# A two-helix minibinder against a MEKHLA domain-containing protein

An aspartate stood out on one helix of the target, a bacterial MEKHLA domain-containing protein, because the starting minibinder placed both a positive and a negative charge beside it. Hydrophobic side chains flanked it, and a proline-rich loop lay nearby.

Target sequence: MRSIEETRILLDLIDLSFLRRTGVALPVPPGVPDRYDWLHREAPYSLLSHDTAADPVFTYVNEMALHSFGYGYSEMLSLPSRLSAGPADQAERNRLLAQVRQNGIAFNYEGLRRTKNGNTFQIYDGIIWVVEDQERKVIGQAALFWPTDALRPDWWNIPGPK

Starting binder: MTLAEKEEEFFEQKWEIDERILKRYEEGEDDDEEQLKKDIASLKSIDKKMAEAREKDEREKAQ

Predicted complex (target, then binder):
Amino acid sequence: MRSIEETRILLDLIDLSFLRRTGVALPVPPGVPDRYDWLHREAPYSLLSHDTAADPVFTYVNEMALHSFGYGYSEMLSLPSRLSAGPADQAERNRLLAQVRQNGIAFNYEGLRRTKNGNTFQIYDGIIWVVEDQERKVIGQAALFWPTDALRPDWWNIPGPK
Amino acid sequence: MTLAEKEEEFFEQKWEIDERILKRYEEGEDDDEEQLKKDIASLKSIDKKMAEAREKDEREKAQ
Repeated sequence: MRSIEETRILLDLIDLSFLRRTGVALPVPPGVPDRYDWLHREAPYSLLSHDTAADPVFTYVNEMALHSFGYGYSEMLSLPSRLSAGPADQAERNRLLAQVRQNGIAFNYEGLRRTKNGNTFQIYDGIIWVVEDQERKVIGQAALFWPTDALRPDWWNIPGPK
Repeated sequence: MTLAEKEEEFFEQKWEIDERILKRYEEGEDDDEEQLKKDIASLKSIDKKMAEAREKDEREKAQ
């Protein structure tokens, strides 16, 4: 299991990788004094990543993701990421992963995902991007997505595809 | 300097601290809790500066 120190560092790389692909760091409300704590505990969007293994395993999940998928923290970090997708959504996921491989980022990541208990839920306005270390070596892939299609907060100012 | 360039510089500053923290942890030299507290406080200070830079940029664009 990854230590608190390793998790903070990984989240900083996820955040930096997002900045490099979009031109802005992951959106947080004005005046947040600790980005790590807010992204992990307070974010209203799910944030997660997996490694580069042939069958990737989750390497980071925030609390919103744990709530949405119904796993415990340690449990989800041992889970192959493919097990969270529904059957039809696996084909769409694979197409989006190809776009990420080509472009480093993909928008409109949406569809049904699967909880621990086998139930499904819809994700909205999802974004997938490549995570690199400081030397620009690919170390994984991150995603974020919203649990509803409700109007986003004013601080959510992410450019989207047109 | 653009906001994106400023934010990247802040992440480079955070990385220097992150690397020190990780190196001490991996080498088993993480026996000084006070140094870890100082390093984490420095990371939080950088996050605060990032927030201030973003707020300033938003004010300038709104004018």

The structures were models, and every effect on binding was computed, not measured. Each trial made substitutions in the parent, the best binder so far, and was compared with it.

## The target's helical face

Trial 1 made F11M+D18F+D47G. The binder's Phe11 had rested on target Asp15, Leu16, Leu19 and Ala25, its Asp18 on Ile9 near that aspartate, Asp12, and its Asp47 had hydrogen-bonded to the Arg35 backbone. The set was predicted to be strongly deleterious. No reliable pose emerged, perhaps because a well-seated ring was lost or glycine weakened helix 2.

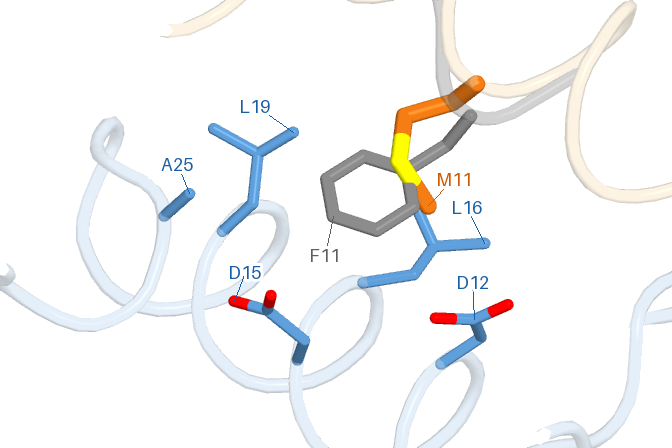
F11M overlaid on the parent's pose near target Asp15, Leu16 and Leu19, with the old side chain gray, the new one orange and target residues blue. The close-ups each come from a single predicted structure, whose polar contacts are dashed; the discussion ignores those that don't recur across predictions.

Trial 2, A4V+L22N+K44M, changed the binder residues touching target Gly23, Ile9 and Asp34, respectively. It was predicted to be highly deleterious, leaving the binder's placement uncertain. Polar asparagine may have suited Ile9 poorly, though its effect was not isolated.

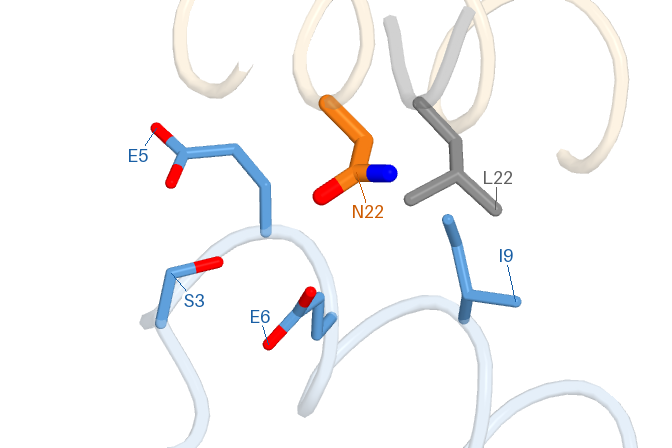
L22N near target Glu5, Glu6 and Ile9.

In trial 3, W15T+I21M+K48V, the binder's Trp15 had covered target Ile9, Leu13 and Gln134, Ile21 had met Glu5, and Lys48 had grazed Pro33. The prediction was strongly deleterious, without a credible complex. One possible cause was that threonine could not cover the surface an indole had.

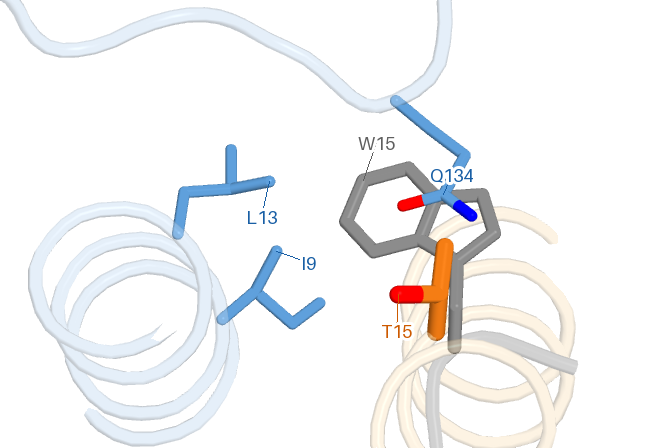
W15T overlaid on the parent's pose beside target Ile9, Leu13 and Gln134.

Trial 4 made D18Y alone, replacing the carboxylate that lay against target Ile9 and close to Asp12. This was predicted to be beneficial, and the variant became the parent. Tyr18 packed on both residues and hydrogen-bonded to Asp12, so the gain plausibly came from exchanging repulsion for a hydrogen bond. The pose also shifted, bringing the binder's Arg54 against target Arg35 and breaking its Glu7 bond to the Ala25 backbone.

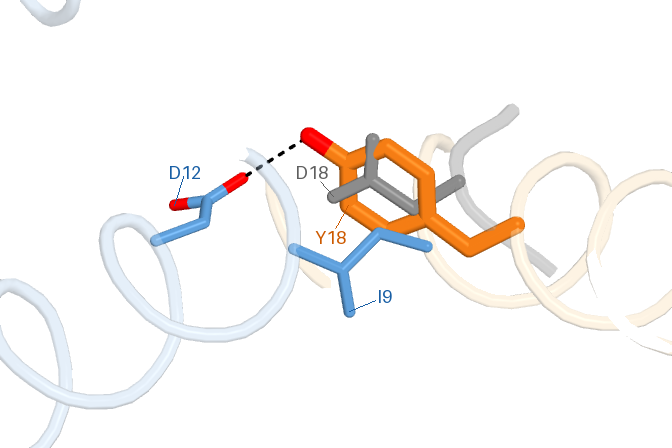
D18Y beside target Ile9 and Asp12.

## Arginines on the binder's two helices

Trial 5, R54W, replaced the arginine now lying against the like-charged target Arg35. The substitution was predicted to be highly deleterious. No dependable pose remained, so removing that repulsion with a large ring was apparently insufficient in this parent.

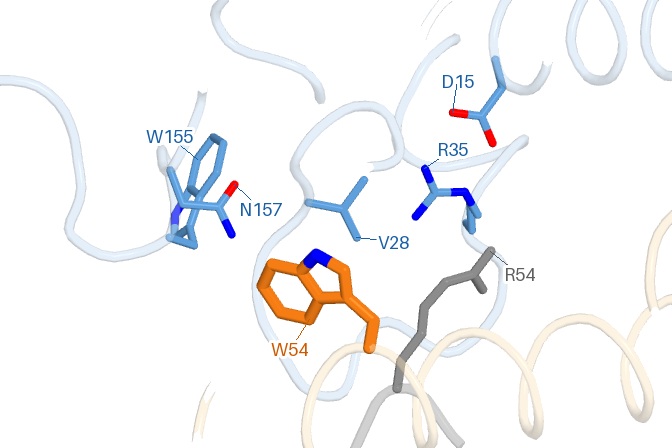
R54W near target Val28, Arg35 and Trp155.

Trial 6, R20K, altered a binder residue with no persistent target contact. It was predicted to be strongly deleterious, and the binder could not be placed reliably. The contacts offered no explanation.

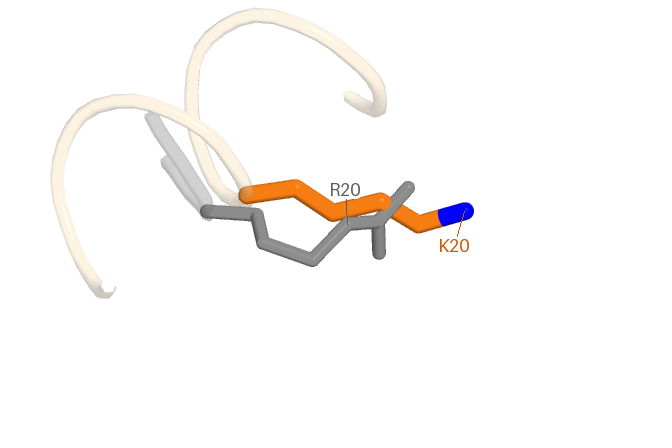
R20K, with no target residue near enough to draw.

## The target's N-terminal region

Trial 7 combined A4L+L22I+Y25R. The binder's Ala4 had brushed target Leu19 and Gly23, Leu22 had touched Ile9, and Tyr25 had lain on Ser3 and Glu6. Together they were predicted to be deleterious. Leu4 reached target Leu19 and Arg20, Ile22 moved to Glu6, and Arg25 formed a salt bridge with Glu5. The binder's Arg54 also paired with Asp15, but Tyr18 stopped packing on Asp12. The new charge pairs apparently did not repay the disturbed packing.

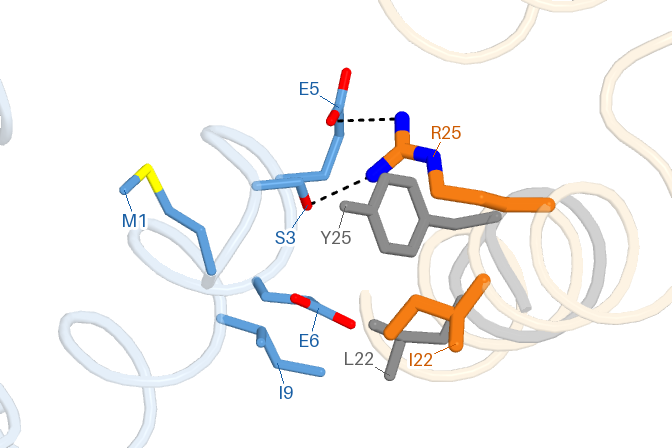
Y25R and L22I near target Ser3, Glu5, Glu6 and Ile9.

Trial 8 made I21L, at a residue resting on target Glu5. The swap was predicted to be deleterious. Leucine kept the same partner, so the contacts left this unexplained, although side-chain branching may have mattered.

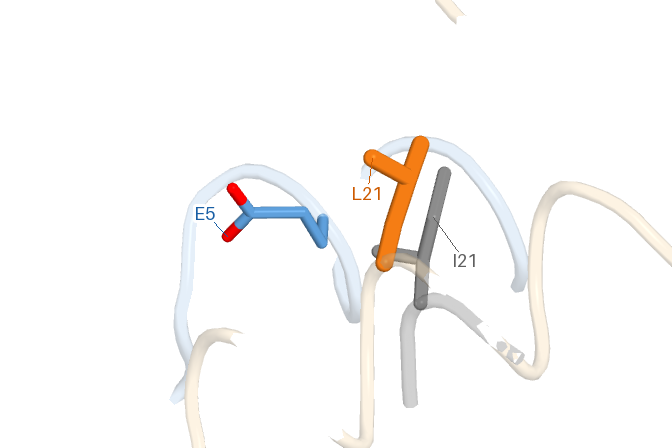
I21L beside target Glu5.

In trial 9, W15G+Y18F+R20M, the binder's Trp15 had touched target Leu13 and Gln134, Tyr18 had packed on Ile9 and bonded to Asp12, and Arg20 had no regular partner. A large deleterious effect was predicted, with no trustworthy pose. Losing the indole or the hydroxyl could have contributed, but position 20 had also proved sensitive alone.

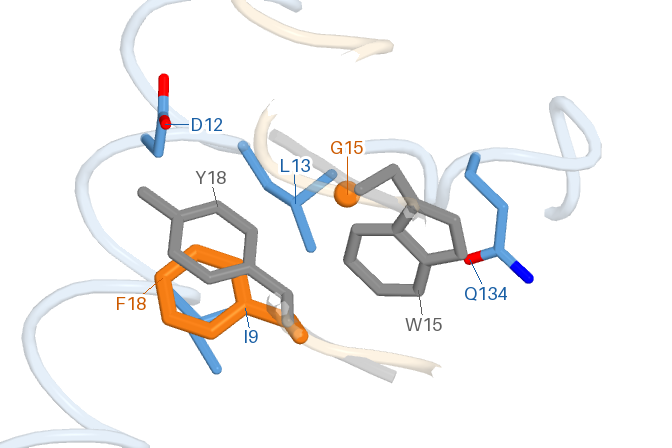
Y18F and W15G overlaid on the parent's pose near target Ile9, Asp12, Leu13 and Gln134.

## The proline-rich loop and the adjoining helix

Trial 10 made R54W+D57Y+E58L. The binder's Arg54 had pressed on target Arg35, Asp57 had lacked a steady partner, and Glu58 had touched Pro30. The combination was predicted to be strongly beneficial and became the parent.

In a shifted pose, Trp54 packed on target Val24, Pro27 and Val28 and hydrogen-bonded to the Val28 backbone. Leu58 met Pro30 and Trp155, Tyr57 skimmed Asn157 and Pro159, and the binder's Glu7 regained its bond to Ala25. Since R54W alone had been deleterious, the tryptophan probably needed one or both new neighbors, which replaced acidic side chains beside a largely nonpolar surface.

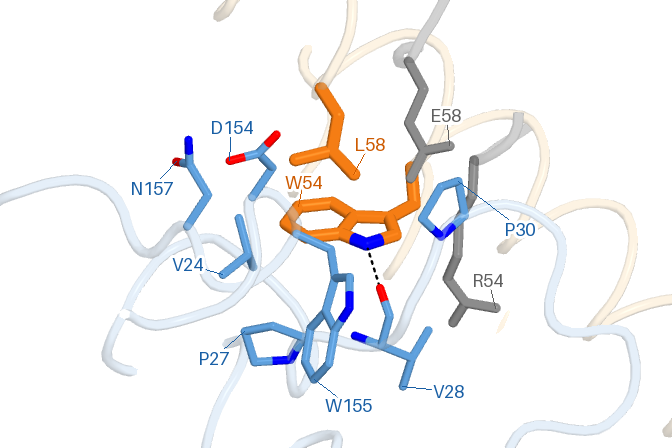
R54W and E58L among target Val24, Pro27, Val28, Pro30 and Trp155.

Trial 11 was F11Q+L43F+D47M. The binder's Phe11 had spanned target Asp12, Asp15, Leu16, Leu19 and Ala25, Leu43 had just reached Arg8, and Asp47 had lain on Arg35 near Asp34. This was predicted to be highly deleterious, and no convincing pose formed. Glutamine may have been a poor substitute for a ring against the target's leucines.

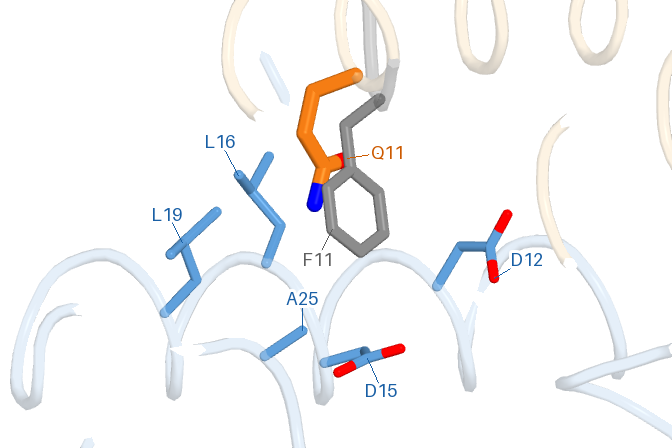
F11Q overlaid on the parent's pose near target Asp15, Leu16, Leu19 and Ala25.

Trial 12, K14R+W15Y+W54S, replaced the binder's salt-bridge partner for target Asp12, its ring on Ile9 and Gln134, and its ring on Val24, Pro27 and Val28. The predicted effect was strongly deleterious, with the pose unresolved. Serine was probably too small to cover the loop, though either helix 1 change could have shared the blame.

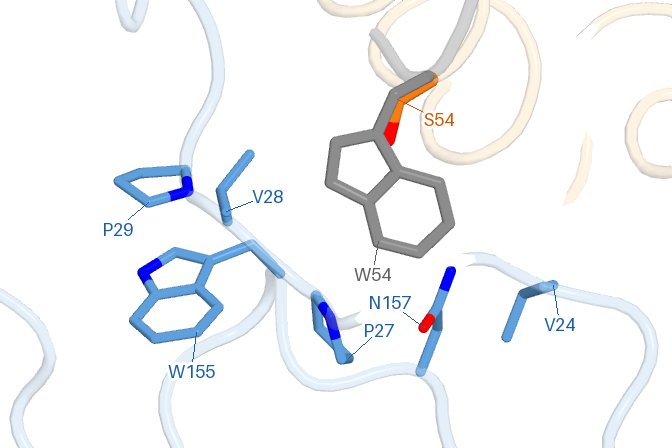
W54S near target Val24, Pro27 and Val28.

## Around the target's Asp12 and Pro33

Trial 13 made Y18H+E19K+K48R. The binder's Tyr18 had packed on target Arg8, Ile9 and Asp12 and hydrogen-bonded to the last, while Glu19 and Lys48 had made no lasting contact. The set was predicted to be beneficial and was carried forward.

His18 hydrogen-bonded to both target Glu5 and Asp12, still packing on Arg8 and Ile9. Arg48 reached Pro33, and Lys19 stayed clear of the target. Imidazole's two nitrogens may have suited the flanking carboxylates, and added positive charge may have helped near this acidic surface, but neither was tested separately.

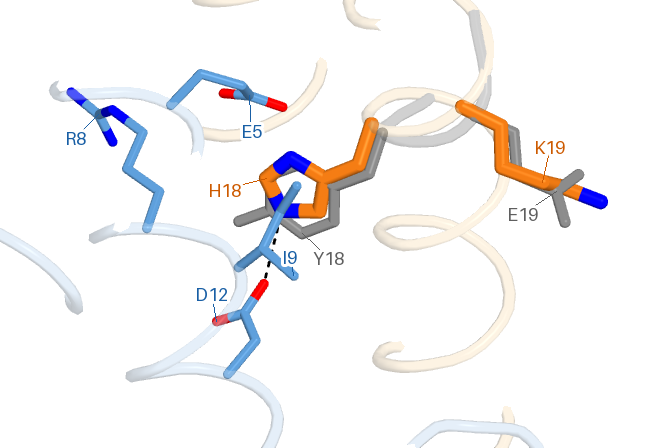
Y18H and E19K near target Glu5, Arg8, Ile9 and Asp12.

In trial 14, F11Y+L22R+D47L, the binder's Phe11 had occupied the patch around target Leu16 and Leu19, Leu22 had touched Ile9, and Asp47 had bonded to the Arg35 backbone. The trio was predicted to be highly deleterious and gave no reliable complex. Polar groups on hydrophobic surfaces, or the lost hydrogen bond, might have been responsible.

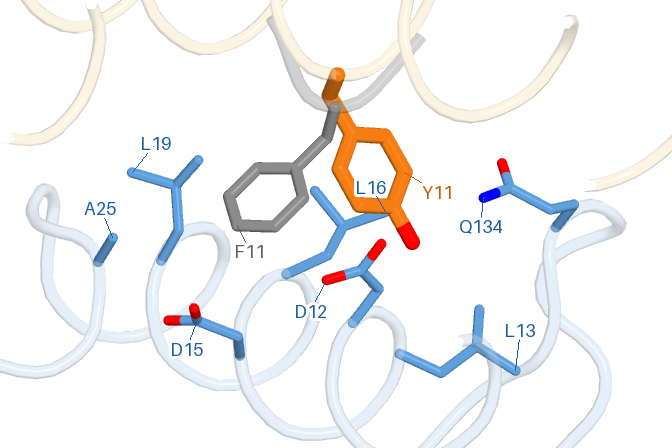
F11Y overlaid on the parent's pose near target Asp15, Leu16, Leu19 and Ala25.

## The edges of the interface

Trial 15, A4L+R48M+Y57I, changed the binder residues lying on target Gly23, Pro33 and Val24, respectively. A large deleterious effect was predicted. Leu4 moved to target Leu19 and Met48 kept Pro33, but Ile57 had no steady partner. Losing the tyrosine's reach, or crowding at position 4, may have been costly.

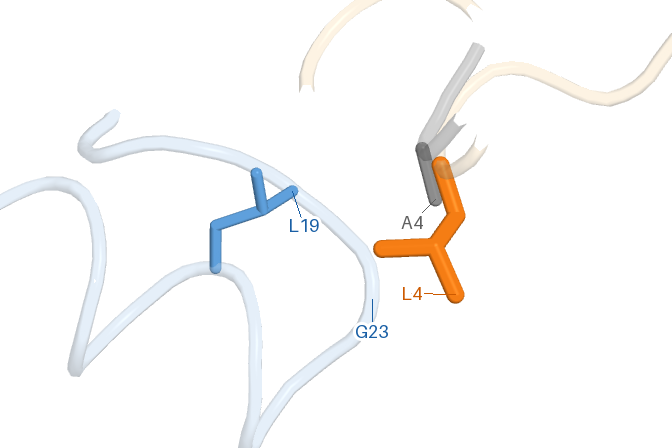
A4L near target Leu19 and Gly23.

Trial 16 made K61T, where lysine had only grazed target Asn157. It was predicted to be neutral, and the parent was retained. Thr61 hydrogen-bonded to Asn157, but such a peripheral bond may have added little over bonding to water.

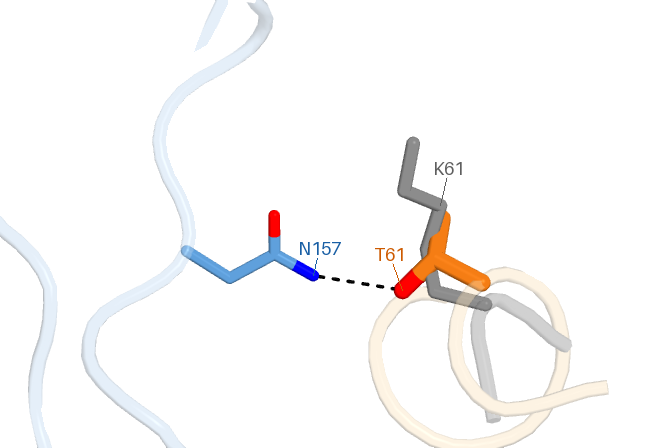
K61T beside target Asn157.

## What the target wanted

The best design came from trial 13 and was predicted to bind far better than the start, with a confidently modelled interface. It carried D18H+E19K+K48R+R54W+D57Y+E58L.

Final binder: MTLAEKEEEFFEQKWEIHKRILKRYEEGEDDDEEQLKKDIASLKSIDRKMAEAWEKYLREKAQ

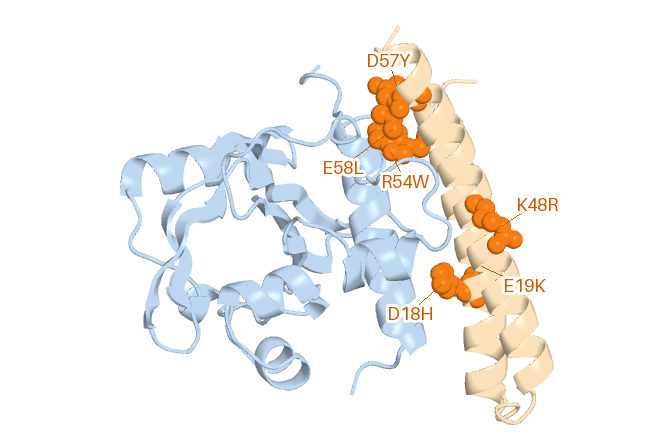
The final complex, with the target pale blue, the binder pale orange and side chains differing from the start as orange spheres.

On binder helix 1, the predictions favored a hydrogen-bonding ring at position 18, tyrosine or histidine, facing target Asp12. They also favored keeping Phe11 on target Leu16 and Leu19, and Trp15 and Leu22 on Ile9, although these were only ever changed in combinations. The binder's Lys14 supplied a salt bridge to target Asp12, and its Glu8 paired with Arg20 and Arg136.

On helix 2, the predictions favored Trp54, Tyr57 and Leu58 as a group, covering the target's loop from Val24 to Pro30 and reaching Trp155. Every set that replaced the binder's Asp47, which bonded to the target's Arg35 backbone, fared badly.

The predictions argued against a carboxylate at binder position 18 and against adding Trp54 alone, and less directly against enlarging Ala4 or shrinking either tryptophan. Even conservative swaps at the binder's Arg20 and Ile21 were predicted to be deleterious, so chemical similarity was no guarantee of a safe substitution.